The target is shikimate kinase from Catonella, an enzyme of the pathway that makes aromatic amino acids. The site combines helical surface with neighbouring strands and loops, offering a hydrophobic patch bordered by acidic side chains.

Target sequence: MMKNIVLIGFMGSGKTTIGKSLEEKTDMVFVDTDELIEAYEGCKISEIFADKGEAYFRRLENETLKNLLASTDNKVISTGGGIIINQANIPLLKQLGKVFYLRIKPETVLERLEGDKTRPLLIGEDKLVKVEQLMTDRKELYEMAADKTIDTDGLSVSEIVGKILEDFT

The starting design, an 83-residue minibinder: MDDFDFENEEDRDLFLLLFFLFLKEALKKLRKDKKKRKKYRKETRKEIEKYLEKAKGNPFILKIAKNLVRWYNRKVEEILSED

Predicted complex (target, then binder):
Amino acid sequence: MMKNIVLIGFMGSGKTTIGKSLEEKTDMVFVDTDELIEAYEGCKISEIFADKGEAYFRRLENETLKNLLASTDNKVISTGGGIIINQANIPLLKQLGKVFYLRIKPETVLERLEGDKTRPLLIGEDKLVKVEQLMTDRKELYEMAADKTIDTDGLSVSEIVGKILEDFT
Amino acid sequence: MDDFDFENEEDRDLFLLLFFLFLKEALKKLRKDKKKRKKYRKETRKEIEKYLEKAKGNPFILKIAKNLVRWYNRKVEEILSED
Repeated sequence: MMKNIVLIGFMGSGKTTIGKSLEEKTDMVFVDTDELIEAYEGCKISEIFADKGEAYFRRLENETLKNLLASTDNKVISTGGGIIINQANIPLLKQLGKVFYLRIKPETVLERLEGDKTRPLLIGEDKLVKVEQLMTDRKELYEMAADKTIDTDGLSVSEIVGKILEDFT
Repeated sequence: MDDFDFENEEDRDLFLLLFFLFLKEALKKLRKDKKKRKKYRKETRKEIEKYLEKAKGNPFILKIAKNLVRWYNRKVEEILSED
């Protein structure tokens, strides 16, 4: 029986916050794949993109999921927003555990991304249009990967954590 | 931990993941308890040395283990700068 919680969703969807809260309220260990990649590479993701490019980073994402499959249960695994771009990752996510798609509106993504220099910044007044387009491009992939979808807008961290734990059992 | 066979890919992956998780827990303690930070950093450095010594048998694993230490040190700097 699967014992991991896997969180997917667009950048700014709250995966890290929810994952850390799940760790605090359970005996599960929180692991962020982007953080694991940075730790193994010894540098920030922005530096990886600049130095080695997107294709290299997408390969690291795939390798990271395979490495986590070798480990045991009892983790909350948060993933980068682009984890589903390489569709070979979708079956790996499902093998890792129960996959929860944390869905948010584009407006909320934009609000959460302001001031975050560790992620690509969208410039100008057309930021919402660009966010909407990127989310549209990925929507089907998130839905294919997810076992459950949680609409998070208007919910507290506590409410979202509660929904995840209720469904996970 | 002492029985890792670095010819085995699963053992390599598990060793590195365990080291990463140890470092994450060390950072969590450092963030929570300002009064014991010097003690925790000293204890963590001792454990880091044990992990690096075990990794010496495989240059590929040692490189990644050293990257983990670099990542840990960067995170320590971030924690200390918040105060």

All structures and outcomes here are model predictions, and none comes from an experiment.

On the binder's first helix, Leu17 and Phe20 cover the patch around target Leu36, while Lys24 and Lys28 form salt bridges with target Glu35 and Glu23, respectively. On its third helix, Ile64, Asn67, Leu68 and Trp71 gather around target Ala39 and Tyr40. Each step applies several substitutions to the working design, the best binder so far.

The first step combines Lys28Arg, Arg70Lys, Trp71Leu and Arg74Tyr, and predicted binding is far weaker than that of the starting design. Binder Trp71 normally lies across target Glu35, Glu38 and Ala39, and binder Arg74 hydrogen-bonds to the backbone of target Gly42. Leucine offers less surface and tyrosine lacks the charge, which may matter, but the variant cannot be placed reliably enough to tell.

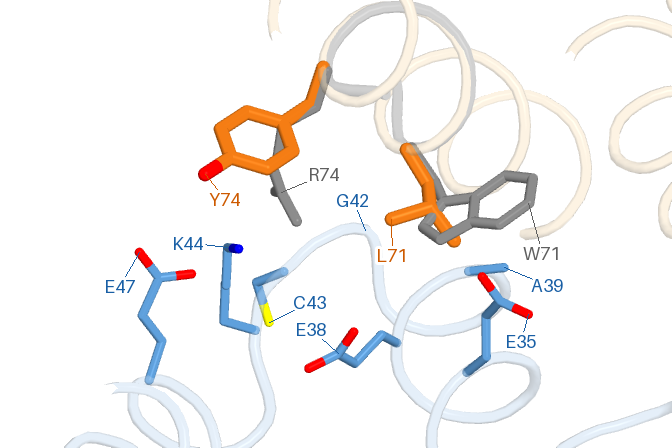
Trp71Leu and Arg74Tyr overlaid on the earlier pose near target Glu35, Ala39, Gly42 and Lys44, with old side chains gray, new ones orange and target residues blue. Only one of the repeated predictions is pictured each time, with dashes for its possible hydrogen bonds; the text follows the consensus of the predictions, so the two can differ.

With Lys24Ile, Ile64Val and Arg74Glu, the interaction is predicted to be disfavoured. Binder Lys24 engages both target Glu35 and the backbone of target Phe30, whereas isoleucine can make neither bond and only grazes the strand. Binder Glu74 has no lasting contact, though Val64 still meets target Tyr40. The lost polar bonds are a plausible cause, despite a new salt bridge from binder Lys75 to target Glu35.

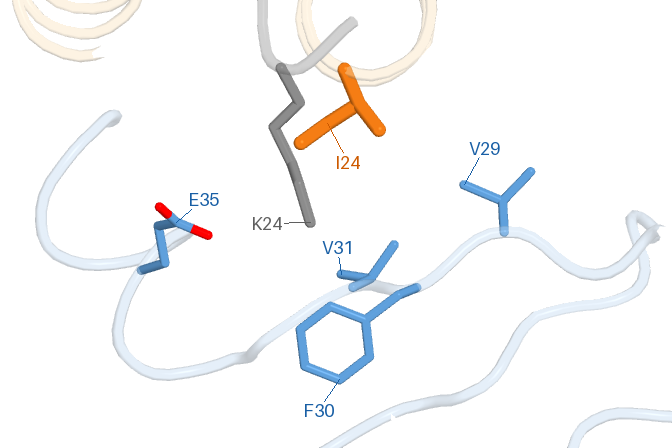
Lys24Ile beside target Val29, Phe30, Val31 and Glu35.

For Phe20Tyr, Lys28His, Ile64Val and Arg74Gln, the computed change in binding is a decrease. Binder Tyr20 keeps the ring's contacts and adds a hydrogen bond to target Glu35. However, the salt bridges to target Glu23 and Lys44 disappear, and binder Gln74 only brushes target Gly42. These losses may outweigh the added bond.

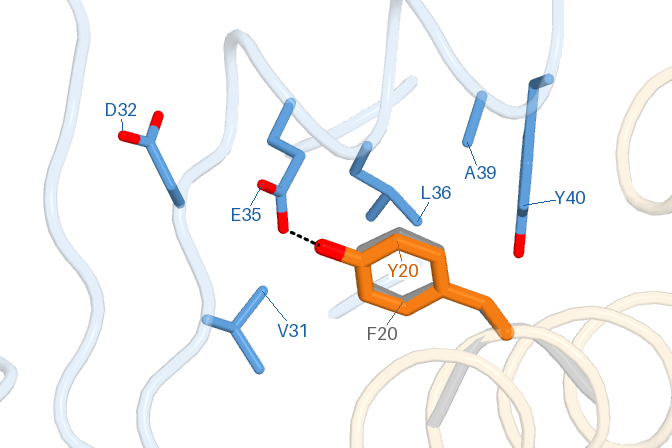
Phe20Tyr among target Glu35, Leu36 and Ala39.

The variant with Phe20Leu, Lys28Phe, Leu68Ala and Arg70Phe is expected to bind much worse. In the working design, binder Phe20 and Leu68 both touch target Ala39, from different helices. Shrinking both could hollow out the hydrophobic centre, although the new contacts are uncertain.

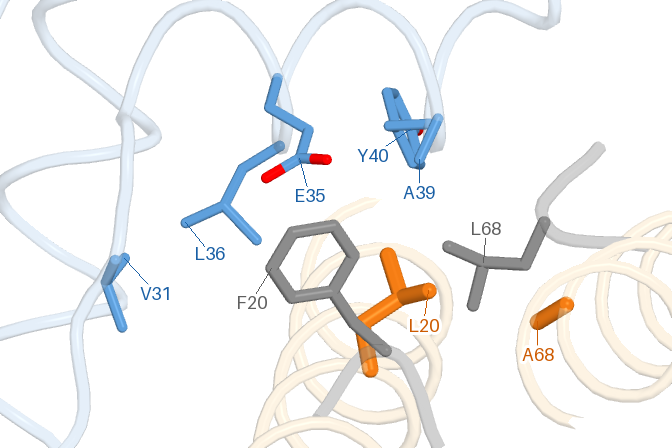
Phe20Leu and Leu68Ala near target Leu36, Ala39 and Tyr40.

Next come Leu16Ile, Ile64Phe, Leu68Arg and Glu78Lys, and modelled binding is far weaker than that of the working design. The first three positions surround target Tyr40, where a larger ring might crowd and arginine would bring charge into a nonpolar contact. Binder Lys78 would also face a like charge in target Lys44, the glutamate's former partner. No dependable complex is available to check either idea.

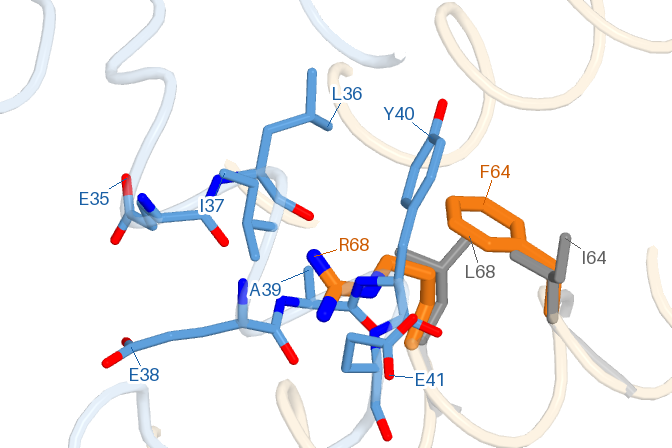
Leu68Arg and Ile64Phe overlaid on the earlier pose around target Ala39, Tyr40 and Glu41.

Under Glu10Phe, Asn67Gln and Arg70Ser, the predicted interaction is strongly disfavoured. Binder Glu10 and Arg70 hardly reach the target, but binder Asn67 hydrogen-bonds to the backbone of target Tyr40 and rests against target Glu41 and Gly42. The variant's placement is unresolved, though glutamine's extra length could spoil that close fit.

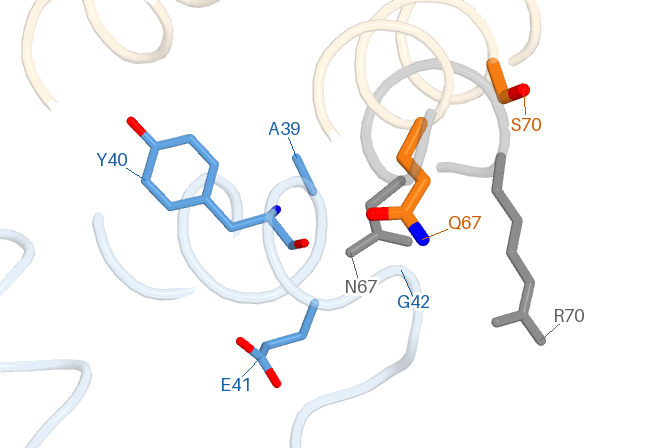
Asn67Gln and Arg70Ser beside target Tyr40, Glu41 and Gly42.

Phe20Tyr, Lys24Glu and Leu68Tyr give a large decrease in computed binding, with no trustworthy arrangement of the two chains. Glutamate at binder position 24 would turn the attraction to target Glu35 into repulsion. A tyrosine at binder position 68 may also be too bulky for leucine's place against target Ala39 and Tyr40.

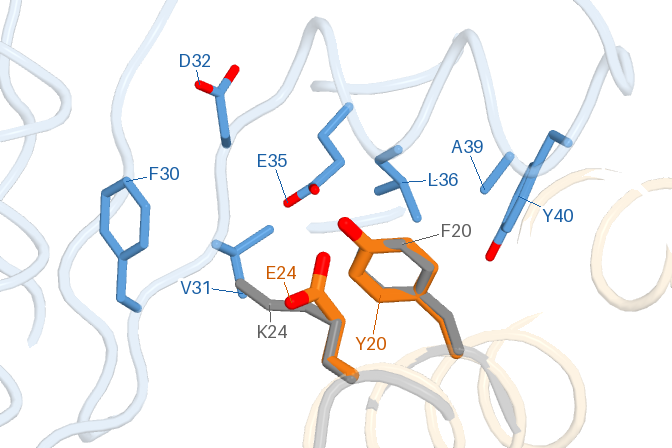
Phe20Tyr and Lys24Glu overlaid on the earlier pose near target Phe30, Glu35 and Leu36.

With Leu17Asn, Leu21Gln, Lys28Ala and Arg70Ser, the design is predicted to bind much worse. Binder Leu17 ordinarily sits against target Leu36 and Leu68, while binder Leu21 skims target Val29 and Val31. Amides are costly to bury without hydrogen-bond partners and probably suit this patch poorly, but their actual positions are unknown.

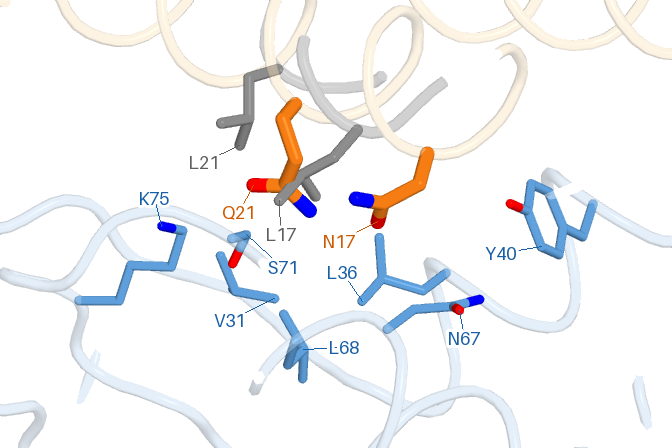
Leu17Asn and Leu21Gln facing target Val31, Leu36 and Leu68.

The following step makes Leu16Ile, Leu17Met, Arg70Gln and Lys75Arg, and expected binding is far weaker. Isoleucine branches closer to the backbone than leucine, which might disturb the contact of binder position 16 with target Tyr40. Still, these are mild substitutions, and without a credible pose the contacts do not explain so large a loss.

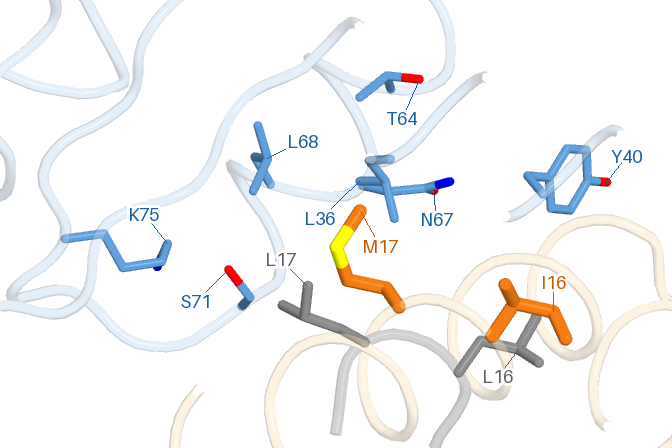
Leu17Met and Leu16Ile near target Leu36, Tyr40 and Leu68.

Given Leu17His, Phe20Val, Lys24Gly and Arg74Thr, the modelled interaction is heavily disfavoured, and the binder finds no well-defined position. The side chains covering target Leu36 become more polar or smaller, and those bonding to the backbone at target Phe30 and Gly42 are removed or shortened. Any of these could contribute, as could glycine's tendency to loosen a helix.

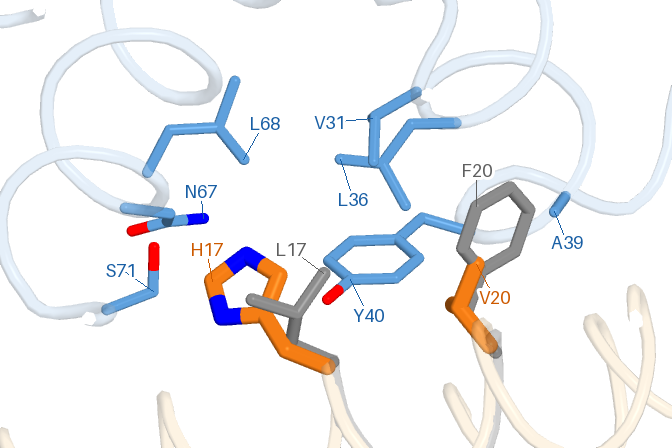
Leu17His and Phe20Val overlaid on the earlier pose by target Val31, Leu36, Ala39 and Leu68.

For Lys24Glu, Lys28Tyr and Arg74His, the prediction is a steep drop in binding. The substitutions strip positive charge from the binder, including the partners of target Glu35 and Glu23. A poorer match to the acidic border is a reasonable inference, although the variant's own contacts cannot be read.

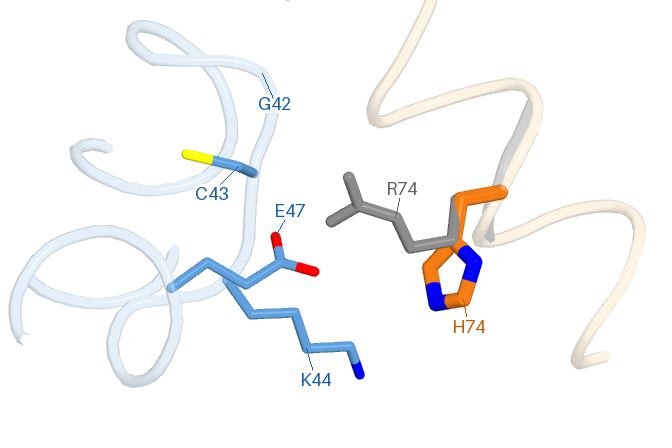
Arg74His overlaid on the earlier pose beside target Gly42, Cys43 and Lys44.

The Asp13Thr, Leu16Phe, Asn67His and Trp71Arg variant is computed to bind much worse. Arginine replaces the broad ring over target Ala39, and histidine may not reproduce the bond from binder Asn67 to the backbone of target Tyr40. The geometry is uncertain, but adding positive charge near target Glu35 and Glu38 appears insufficient to compensate.

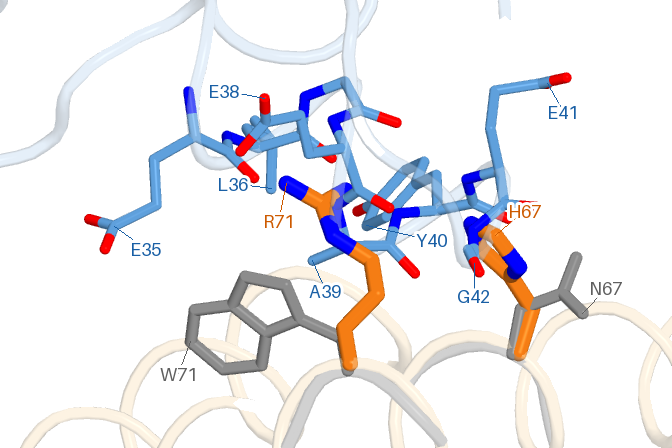
Trp71Arg and Asn67His overlaid on the earlier pose along target Glu35, Glu38, Ala39 and Tyr40.

The next step brings Asp13Gln, Leu17Met and Arg70Lys, and predicted binding is far stronger than that of the working design. Binder Gln13 stays against target Asn67, flexible Met17 touches target Val31 and Leu36, and Lys70 settles against target Gly42, which arginine only grazed. The salt bridge from binder Lys28 to target Glu23 is lost. A closer fit and the removal of a negative charge may help, but these modest contact changes do not fully explain the gain. Leu17Met and Arg70Lys each appear in an earlier losing variant, so context probably matters. All three substitutions enter the working design.

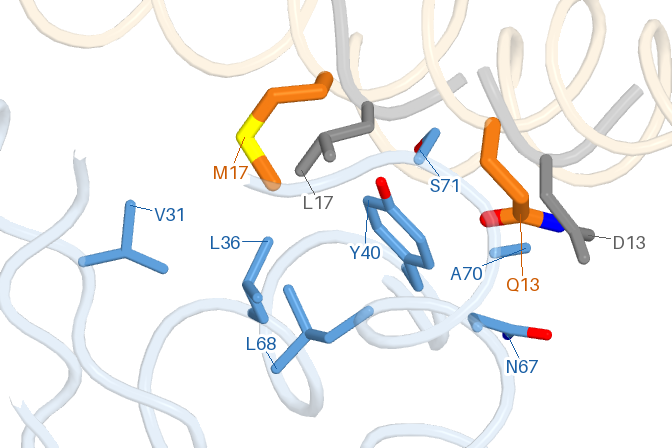
Leu17Met and Asp13Gln near target Val31, Leu36 and Asn67.

With Phe20Tyr, Glu25Lys, Trp71Phe and Glu82Ala added, the interaction is predicted to be favoured further. Binder Tyr20 hydrogen-bonds to target Glu35 and lies against target Val31 and Leu36. Where binder Glu25 had no lasting contact, lysine reaches target Val29 and forms a salt bridge with target Asp73. Binder Phe71 still covers target Glu35 and Ala39, and binder Ala82 has no stable partner.

The binder also shifts, gaining hydrogen bonds from Gln13 to target Asn67 and from the Met17 backbone to target Tyr40, while its own Leu21 and Asn67 lose some packing. The new polar bonds plausibly drive the gain, though no substitution is isolated. All four are carried forward.

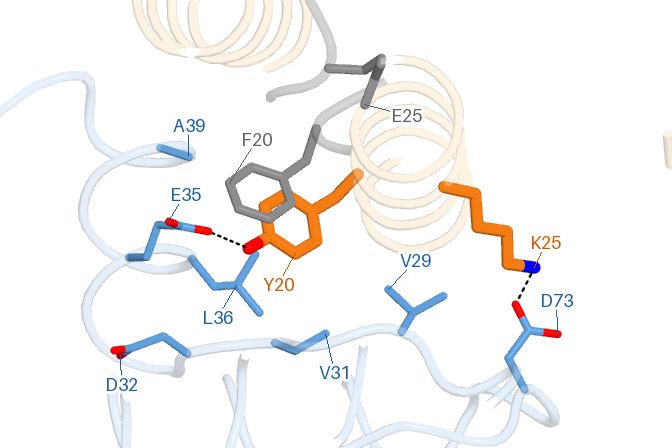
Phe20Tyr and Glu25Lys with target Val29, Val31, Glu35, Leu36 and Asp73.

Met17Leu, Arg41Leu, Leu68Val and Phe71Trp produce essentially no change in computed binding. Binder Leu17 keeps the backbone bond to target Tyr40 and touches target Leu68 and Ser71, leaving target Leu36 and Asn67. Binder Val68 retains target Tyr40 but loses target Ala39, which binder Tyr20 picks up, perhaps in compensation. Binder Trp71 keeps the phenylalanine's partners, and position 41 makes no persistent contact either way. The working design stays.

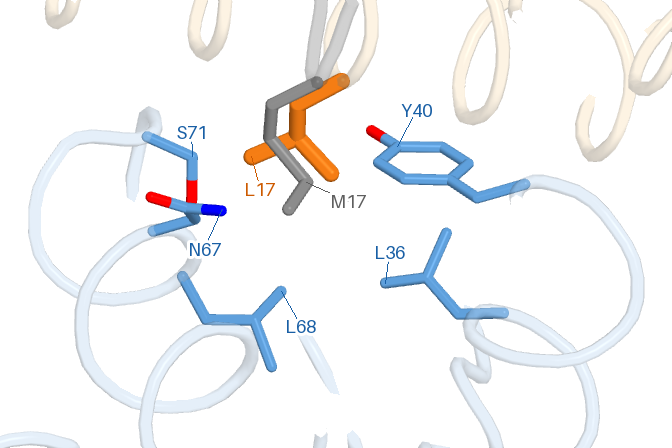
Met17Leu among target Leu36, Tyr40, Leu68 and Ser71.

The variant with Tyr20Trp, Lys24Arg and Leu68Gln is expected to bind much worse, and its placement is unreliable. Tryptophan is bulkier and lacks the hydroxyl that reaches target Glu35. Arginine keeps the charge but may not fit between target Phe30 and Glu35, and glutamine puts a polar group against target Ala39 and Tyr40. These possible causes cannot be separated.

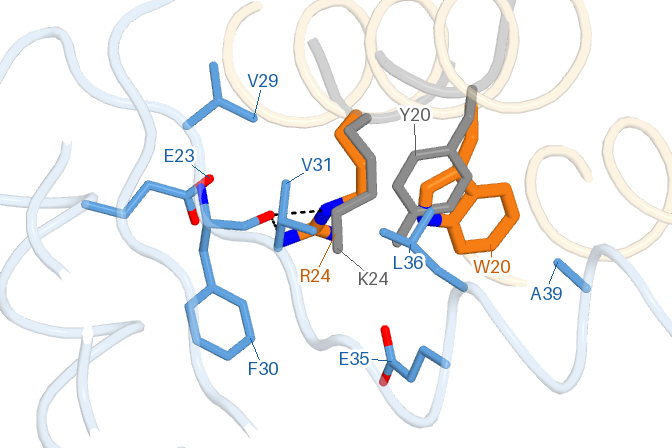
Tyr20Trp and Lys24Arg near target Val29, Phe30, Glu35 and Leu36.

Another step combines Glu9Lys, Met17Leu, Leu68Val and Phe71Trp, and modelled binding is on par with that of the working design, which is kept. Neither residue at binder position 9 holds the target. Binder Leu17 again trades target Leu36 for Ser71, Val68 holds only target Tyr40, and Trp71 covers target Glu35 and Ala39. Binder Gln13 loses its contact with target Asn67, suggesting that this bond is dispensable here.

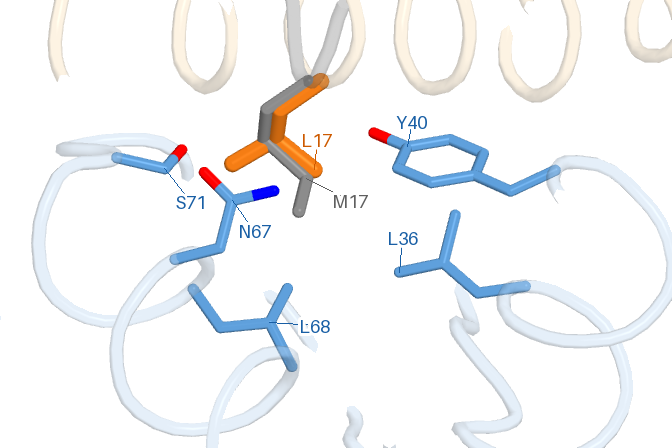
Met17Leu beside target Tyr40, Asn67, Leu68 and Ser71.

The best design overall carries Asp13Gln, Leu17Met, Phe20Tyr, Glu25Lys, Arg70Lys, Trp71Phe and Glu82Ala. It is predicted to bind far better than the start, with a confidently modelled interface.

Its sequence: MDDFDFENEEDRQLFLMLFYLFLKKALKKLRKDKKKRKKYRKETRKEIEKYLEKAKGNPFILKIAKNLVKFYNRKVEEILSAD

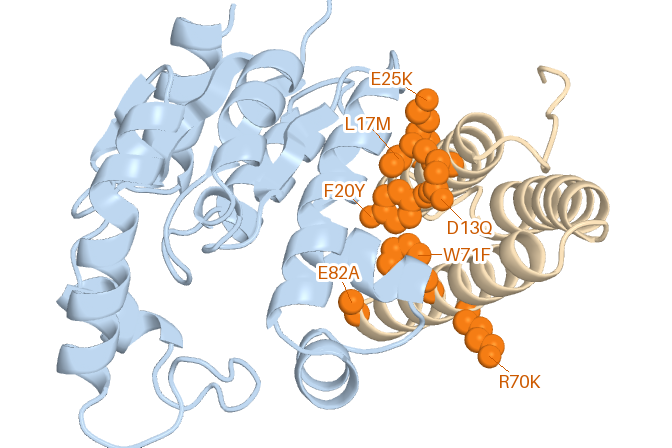
The final complex, with the target pale blue, the binder pale orange and side chains that differ from the start as orange spheres.

For this target, the predictions favour a hydrophobic centre over its Val31, Leu36, Ala39 and Tyr40. On the binder, that means methionine or leucine at 17, tyrosine or phenylalanine at 20, leucine or valine at 68, and phenylalanine or tryptophan at 71. Binder Leu16 and Ile64 flank target Tyr40, and binder Asn67 bonds to its backbone.

Around that centre, they favour positive side chains facing the acidic border. In the best design, binder Lys24 and Lys75 pair with target Glu35, Lys25 with target Asp73, and Arg31 with target Glu23. Binder Lys28 bonds to the target backbone at Glu23, Thr26 and Met28, and neutral Gln13 meets target Asn67.

The predictions weigh against polar side chains at binder positions 17 and 68, and against aliphatic residues or tryptophan at 20. They also disfavour losing the ring at binder position 71 or replacing binder Leu16, Lys24, Lys28, Ile64 or Asn67. Variants replacing binder Arg74 lose too, although it is not among the main final contacts. Because every substitution comes with others, these preferences describe combinations more securely than any single position.